# Binder side chains at the surface of an HI0074 family protein

The target is a bacterial nucleotidyltransferase substrate binding protein of the HI0074 family.

Target sequence: MLRPVSKFEPMMKIDTTYLERCIAALERAYSLLIKSEVDTIEYDMFRSASIKEFEIILEQAGKLLRKALKPYFHSPKEVDRMVFKNVFRNAVLRDLITDEQCERWLQYRDNRNNTAHDYGVNFANETLVFLPQFIKDSMDLSAVLKNQNDQ

Starting minibinder: DEKVLELVRKKIKETSGNPPIEKFFKELEDAVKDVDSKFEIPKIIMKFVREFQKENPSNSKLVRKLAKQVAILVHDIQKEFENQ

Structure prediction before any mutation:
Amino acid sequence: MLRPVSKFEPMMKIDTTYLERCIAALERAYSLLIKSEVDTIEYDMFRSASIKEFEIILEQAGKLLRKALKPYFHSPKEVDRMVFKNVFRNAVLRDLITDEQCERWLQYRDNRNNTAHDYGVNFANETLVFLPQFIKDSMDLSAVLKNQNDQ
Amino acid sequence: DEKVLELVRKKIKETSGNPPIEKFFKELEDAVKDVDSKFEIPKIIMKFVREFQKENPSNSKLVRKLAKQVAILVHDIQKEFENQ
């Protein structure tokens, strides 16, 4: 069994401020979206805002999680070279997320990667369907990353 | 899960004025009837959404209406799981 032995360097400070702001914006956009009528300008605005925040949060999740993983590796560049899938699987090994959360994060990425077949419309519709769980998963990740600063 | 079935049945009733969407939720009800796993239900729902999109490739208004109703359903299901 290999785990991060001890941390090779002091933990880098992980600034979750921008991630937290994006999650709050997504929550607001989503709440307004579900109150809006389809075929209105308001619906289109809140839909676009929700999709924008989803994409930003997904990018931030990978970026910040890499920062959290670096102290456990002898060569931090190894973490920078990890594909998204391996970043999240290593997060499971360090007990930062659960197996179930990891599976969902990979599905969120796969949904985005399959957009070439839907011309953006199907991507947007599918994104709206999983937003409630995505918001919760993002809040959980933000809390875990924030907690790393106290160690 | 009986709470999930209640929510789907509520959607069937709410969407009776839109036959393609009502049919979607009726078929969804049958698909989740014997499924108890909270991790499988969202996967089944997404599968049904993707099939609906494939069946209606030139009716973006209908698909947007479905997606909104499904998003509300998923939100309500998640709230039920959090209360357990």
């Amino acid at each position: 069994m290999l785990r991060p032995v001890s941390k090779f360097e002091p933990m880098m400070k992980i600034d979750t401020t921008y991630l937290e702001r994006c999650i709050a914006a997504l929550e607001r956009a989503y709440s307004l979206l579900i109150k809006s009528e389809v075929d209105t300008i308001e619906y289109d605005m809140f839909r676009s805002a929700s999709i924008k925040e989803f994409e930003i949060i997904l990018e931030q999740a990978g970026k910040l999680l890499r920062k959290a993983l670096k102290p456990y590796f002898h060569s931090p560049k190894e973490v920078d070279r990890m594909v998204f899938k391996n970043v999240f699987r290593n997060a499971v090994l360090r007990d930062l997320i659960t197996d179930e959360q990891c599976e969902r994060w990979l599905q969120y990425r796969d949904n985005r990667n399959n957009t070439a077949h839907d011309y953006g419309v199907n991507f947007a519709n599918e994104t709206l369907v999983f937003l409630p769980q995505f918001i919760k998963d993002s809040m959980d990740l933000s809390a875990v990353l924030k907690n790393q600063n106290d160690q | 899960d009986e709470k999930v079935l209640e929510l789907v049945r509520k959607k069937i009733k709410e969407t009776s004025g839109n036959p393609p969407i009502e049919k979607f939720f009726k078929e969804l009800e049958d698909a989740v009837k014997d499924v108890d796993s909270k991790f499988e239900i969202p996967k089944i729902i997404m599968k049904f959404v993707r099939e609906f999109q494939k069946e209606n490739p030139s009716n973006s208004k209908l698909v947007r209406k479905l997606a909104k109703q499904v998003a509300i359903l998923v939100h309500d299901i998640q709230k039920e799981f959090e209360n357990q």

All structures and binding outcomes here are computed by a model, and none is measured.

## Binder helices 3 and 4 around target N122 to E126

The first variant combines Q53R, A67M and V74L. In the starting binder, Q53 on helix 3 touches target N122 and hydrogen-bonds to E126, while A67 and V74 on helix 4 rest on target N125 and P132. Computed binding goes down sharply, and the model finds no reliable placement for the binder. Three larger side chains may crowd the interface, though none can be singled out.

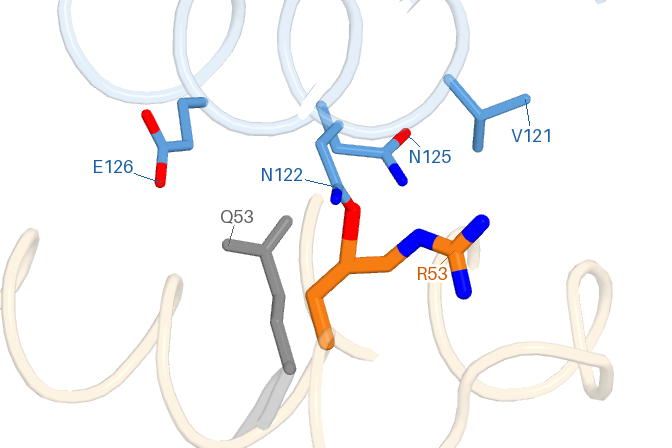
Q53R, with the old side chain in gray, the new one in orange, and target V121, N122, N125 and E126 in blue. Each close-up shows one of several predicted models, with close polar atoms joined by dashes; a bond that most other predictions lack is treated as absent in the text.

V63K replaces a helix 4 valine lying against target N125. This is predicted to boost binding, and the variant becomes the incumbent, the design on which further replacements are made. K63 hydrogen-bonds to target N122, and binder Q53 adds a bond to target N125. These amides probably suit a polar partner better than a valine.

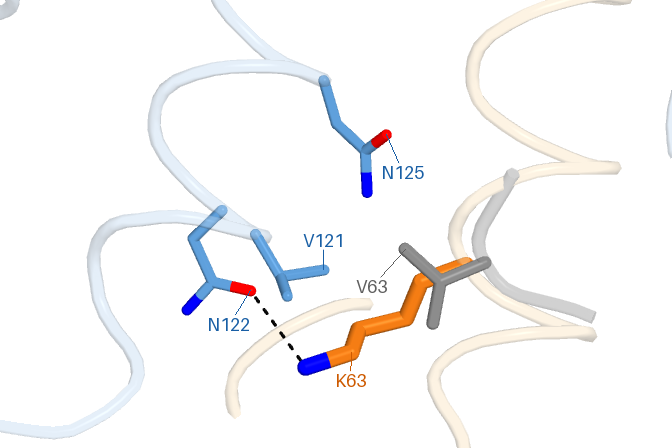
V63K beside target V121, N122 and N125.

Q53E alters the glutamine that now hydrogen-bonds to target N125 and E126. Predicted binding is reduced. The glutamate touches target N122 and E126 but loses both bonds, and binder K61 loses its salt bridge to target D39. The likely cause is that a hydrogen-bond donor has become a negative charge next to another acid.

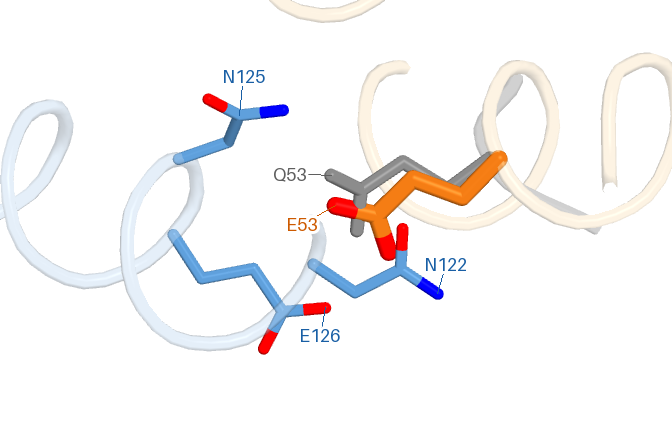
Q53E beside target N122, N125 and E126.

## The start of binder helix 3

K43M, I45T and V70I come together. Binder K43 forms a salt bridge with target E103, while I45 grazes target V129 and V70 sits against it. The calculation strongly disfavors the variant. M43 lies against target Q107, and T45 and I70 both touch target V129. Gone are the salt bridges from binder K43 and K61 and the bonds from binder Q78 to the target backbone. These polar losses may contribute, but no replacement is isolated.

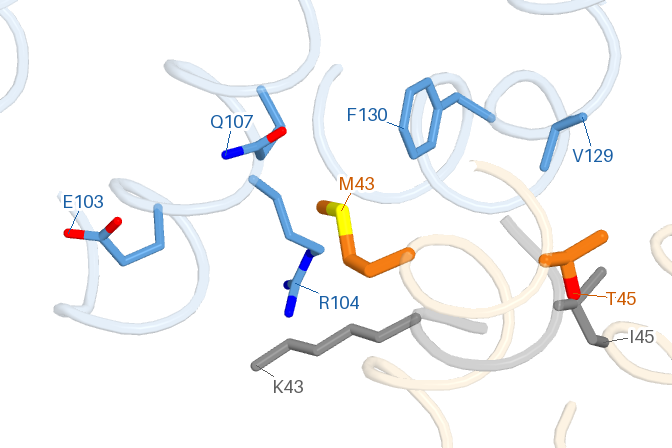
K43M and I45T with target E103, R104, Q107, V129 and F130.

F39N replaces a ring resting on target E100. Predicted binding is essentially unchanged, so the incumbent keeps F39. The asparagine hydrogen-bonds to E100, and binder R64 gains a salt bridge to target D39, apparently an even trade for the ring's contact.

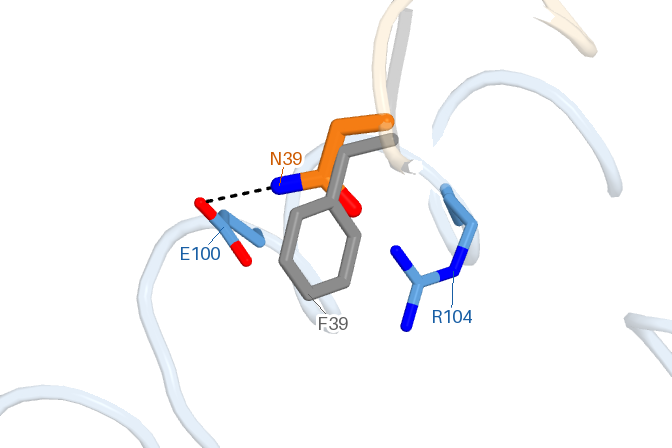
F39N near target E100 and R104.

F39K swaps the same ring on target E100 for a positive side chain. Computed binding again stays about level, and the replacement is not carried forward. The lysine pairs with target E103. Since aromatic, amide and basic residues fare alike, this position seems permissive.

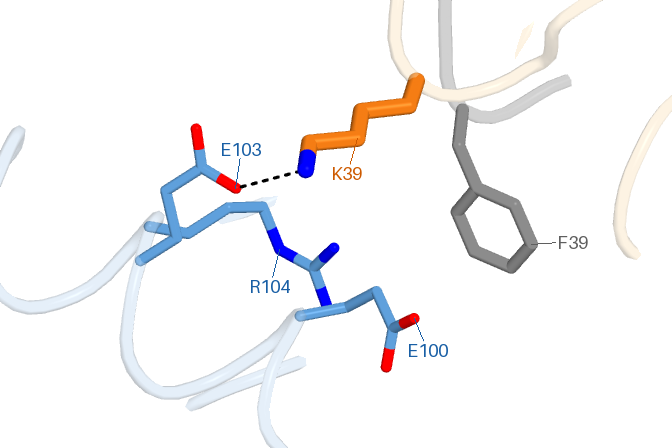
F39K near target E100, E103 and R104.

## Along the target helix from V121 to Q133

V74I enlarges the binder valine on target P132. By the model, this variant is less likely to bind. The isoleucine reaches target V129 as well as P132, while binder Q78 loses its bond to the backbone of target Q133. The added bulk may disturb the seating of this end of helix 4.

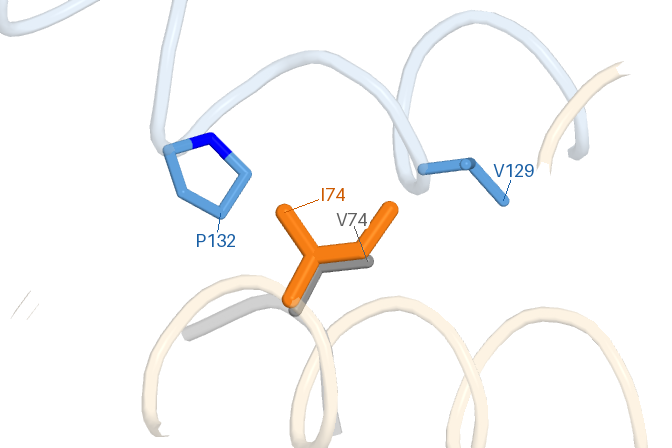
V74I against target V129 and P132.

The next variant carries P42L, K63L and H75E. Binder P42 has no consistent partner, K63 bonds to target N122, and H75 lies against target Y30 and P132. Predicted binding is greatly reduced. L42 touches target Q133, L63 trades the hydrogen bond for contact with target V121, and E75 keeps only P132. New contacts elsewhere, including a salt bridge from binder R64 to target D44, evidently do not compensate, though the responsible replacement is unclear.

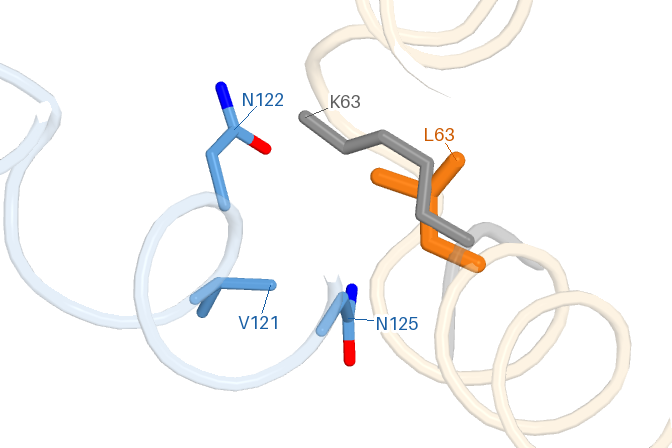
K63L with target V121, N122 and N125.

S60A, K63Y and V70I change a serine that skims target V121, the lysine bonded to target N122, and the valine on target V129. Computed binding drops steeply, with no dependable bound arrangement to inspect. Tyrosine may be too bulky here, but V70I also appears in an earlier strongly disfavored combination and remains a suspect.

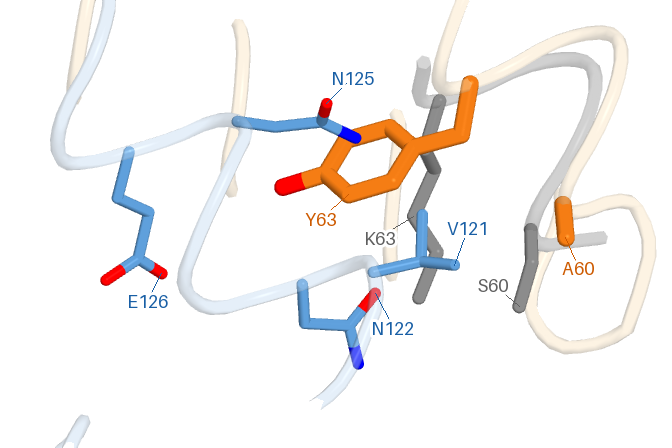
K63Y and S60A with target V121, N122, N125 and E126.

K63T changes only the lysine bonded to target N122. Predicted binding is about the same, and K63 stays. The threonine hydrogen-bonds to target N125 through both its side chain and its backbone. This suggests that the positive charge is dispensable as long as position 63 bonds to one of the two target asparagines.

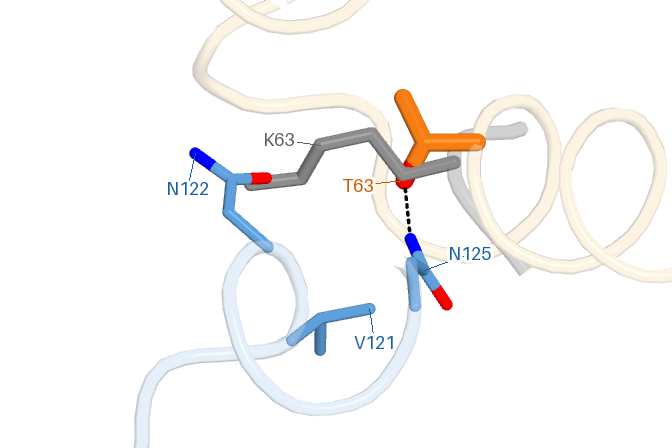
K63T with target V121, N122 and N125.

A71E, V74N and H75G fall close together on helix 4. The backbone of A71 hydrogen-bonds to target Y30, V74 touches target P132, and H75 touches both. The model rates this variant far less likely to bind and cannot settle on a complex. Plausibly, a charged side chain fits poorly by this aromatic and proline surface, while glycine removes contact and loosens the helix.

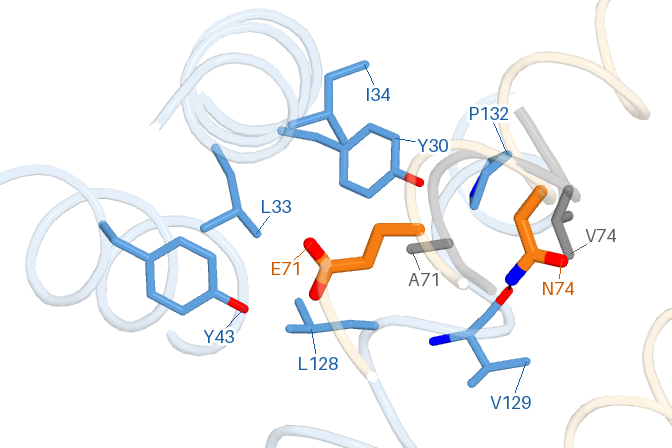
A71E and V74N among target Y30, L33, I34, Y43, L128, V129 and P132.

K63N puts a short amide in place of the lysine that reaches target N122. It is disfavored by the calculation. The asparagine only brushes target N125, although binder R64 gains a salt bridge to target D44. Polarity alone seems insufficient: lysine and threonine each form a hydrogen bond here, and asparagine does not.

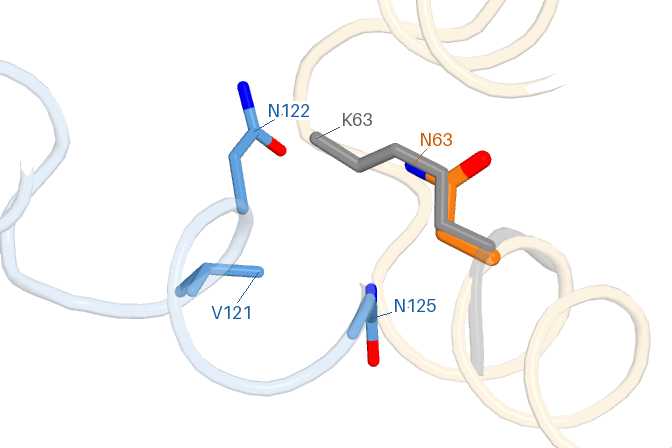
K63N with target V121, N122 and N125.

M46L, R50H and Q78I span both helices. Binder M46 lies across target E126, V129 and F130, R50 forms a salt bridge with E126, and Q78 bonds to the backbone of target P132 and Q133. Computed binding goes down. L46 no longer reaches F130, H50 offers E126 a hydrogen bond in place of the salt bridge, and I78 touches P132 and Q133 without bonding. Weaker pairing with the target acid is one possible cause.

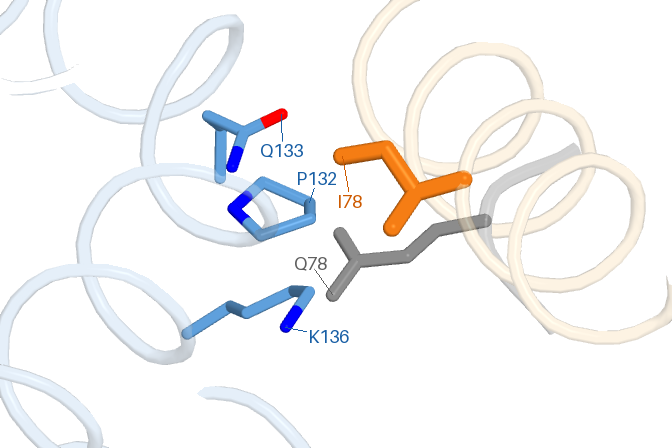
Q78I beside target P132, Q133 and K136.

A67P changes the helix 4 alanine resting on target N125. It is predicted to diminish binding greatly. Proline keeps that contact and its neighbors even gain some, so the contacts do not explain the result. Strain is a likely reason, since proline lacks the backbone NH that holds a helix together.

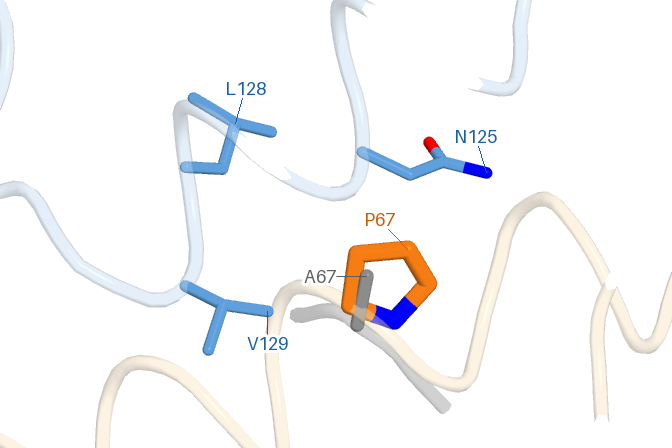
A67P with target N125, L128 and V129.

## The target's V38 and Y43 patch and the E126 region

R64F replaces a helix 4 arginine that sits near the like charge of target R47. Predicted binding is reduced. The ring contacts target V38, R47, V121 and N125, yet neither this nor removing the repulsion pays off. Perhaps a large, rigid side chain keeps the helix from settling.

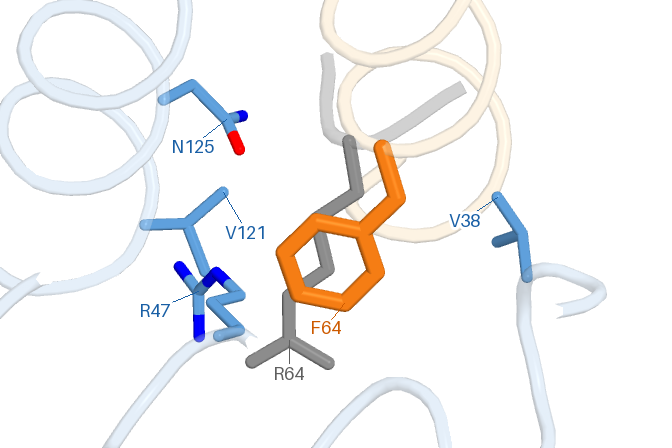
R64F among target V38, R47, V121 and N125.

M46L, K63E and E82Y alter the methionine on target E126, V129 and F130, the lysine bonded to target N122, and a glutamate in glancing contact with target K136. The combination is heavily disfavored by the calculation, and no trustworthy complex emerges. An acid at binder position 63 might be repelled by target E126, but this variant cannot establish that.

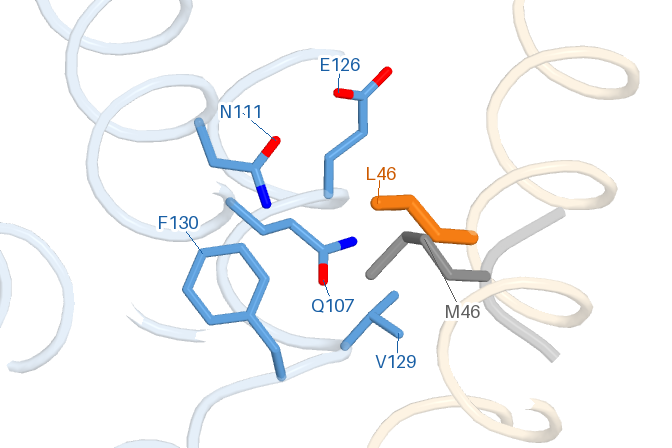
M46L with target Q107, N111, E126, V129 and F130.

M46L, R64V and V74S alter that same methionine, the arginine near target R47, and the valine on target P132. Computed binding goes up, and all three replacements enter the incumbent. L46 keeps target E126 and V129, V64 nestles against target V38 and Y43, and S74 hydrogen-bonds to the backbone of target V129 while still touching P132.

Elsewhere, binder R50 gains a bond to target N111, binder I45 closes onto target V129, and binder F39 shifts from target E100 to R104. Binder Q78 loses its bonds to the target backbone, so those appear dispensable. A compact nonpolar residue at 64 and the serine's new bond may both help, but the credit belongs to the set.

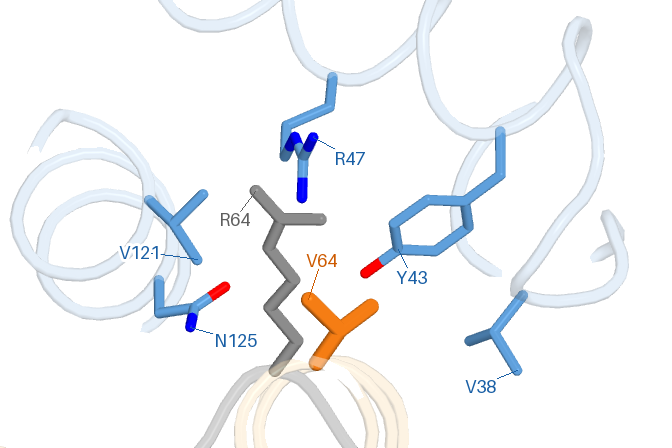
R64V among target V38, Y43, R47, V121 and N125.

F39N, Q53N and E82A replace the ring now on target R104, the glutamine bonded to target N125 and E126, and the glutamate now against target K136. This variant is less likely to bind, by the model. N39 bonds to target E103 and R104, N53 keeps the bond to E126 but loses the one to N125, and A82 has no stable contact. F39N alone is neutral on the earlier incumbent, which points toward the shortened side chains at 53 or 82.

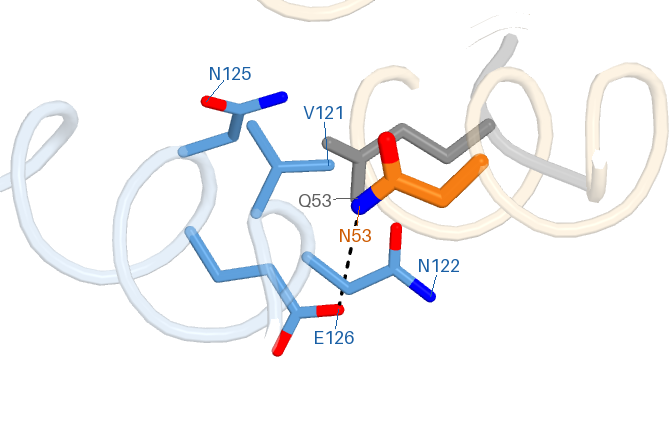
Q53N with target V121, N122, N125 and E126.

L46F, R50Q and V64A change the leucine on target E126 and V129, the arginine linking target N111 and E126, and the valine on target V38 and Y43. They are predicted to diminish binding. F46 touches target N111, E126 and F130 but leaves V129, Q50 loses both the salt bridge and the hydrogen bond, and A64 scarcely reaches its patch. Any of these losses could contribute.

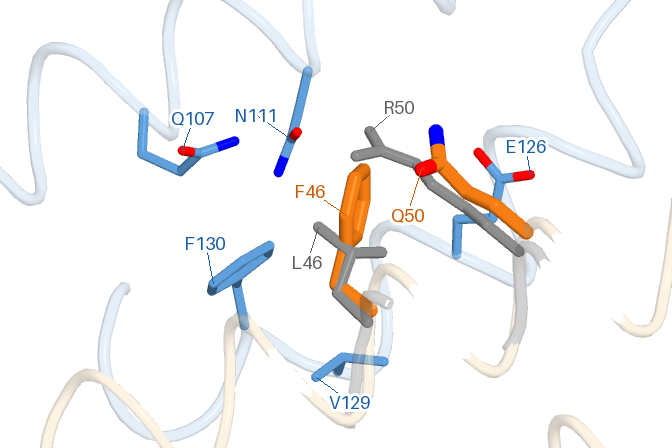
L46F and R50Q with target Q107, N111, E126, V129 and F130.

## The interface as a whole

The best design carries M46L, V63K, R64V and V74S. Its predicted binding is greatly improved over the start, and the model is confident in its interface.

Final sequence: DEKVLELVRKKIKETSGNPPIEKFFKELEDAVKDVDSKFEIPKIILKFVREFQKENPSNSKLKVKLAKQVAILSHDIQKEFENQ

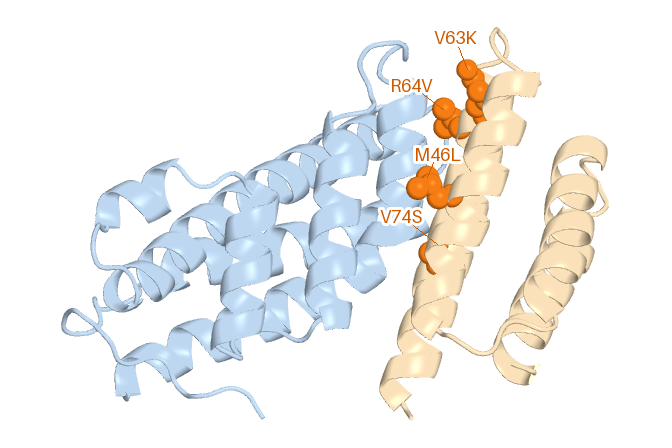
The final complex, with the target in pale blue, the binder in pale orange, and side chains that differ from the start as orange spheres.

The predictions favor a binder that meets target N122, N125 and E126 with well-placed hydrogen-bonding groups: glutamine at 53, lysine or threonine at 63, and probably arginine at 50 for its salt bridge. Around these, the favored design covers target V129 with aliphatic side chains at 45, 46 and 49, and sets binder V64 and K68 against target V38 and Y43. Binder A71, I72 and H75 cover target Y30 and I34.

Small residues appear to suit the close approach of helix 4, with alanine at 67 and 71 and serine at 74, although the support for S74, like that for L46 and V64, comes from a combined variant. Binder position 39 tolerates varied chemistry. The predictions argue against an acid at 53, asparagine at 63, phenylalanine at 64, proline at 67 and extra bulk at 74, even where the new side chain touches more of the target.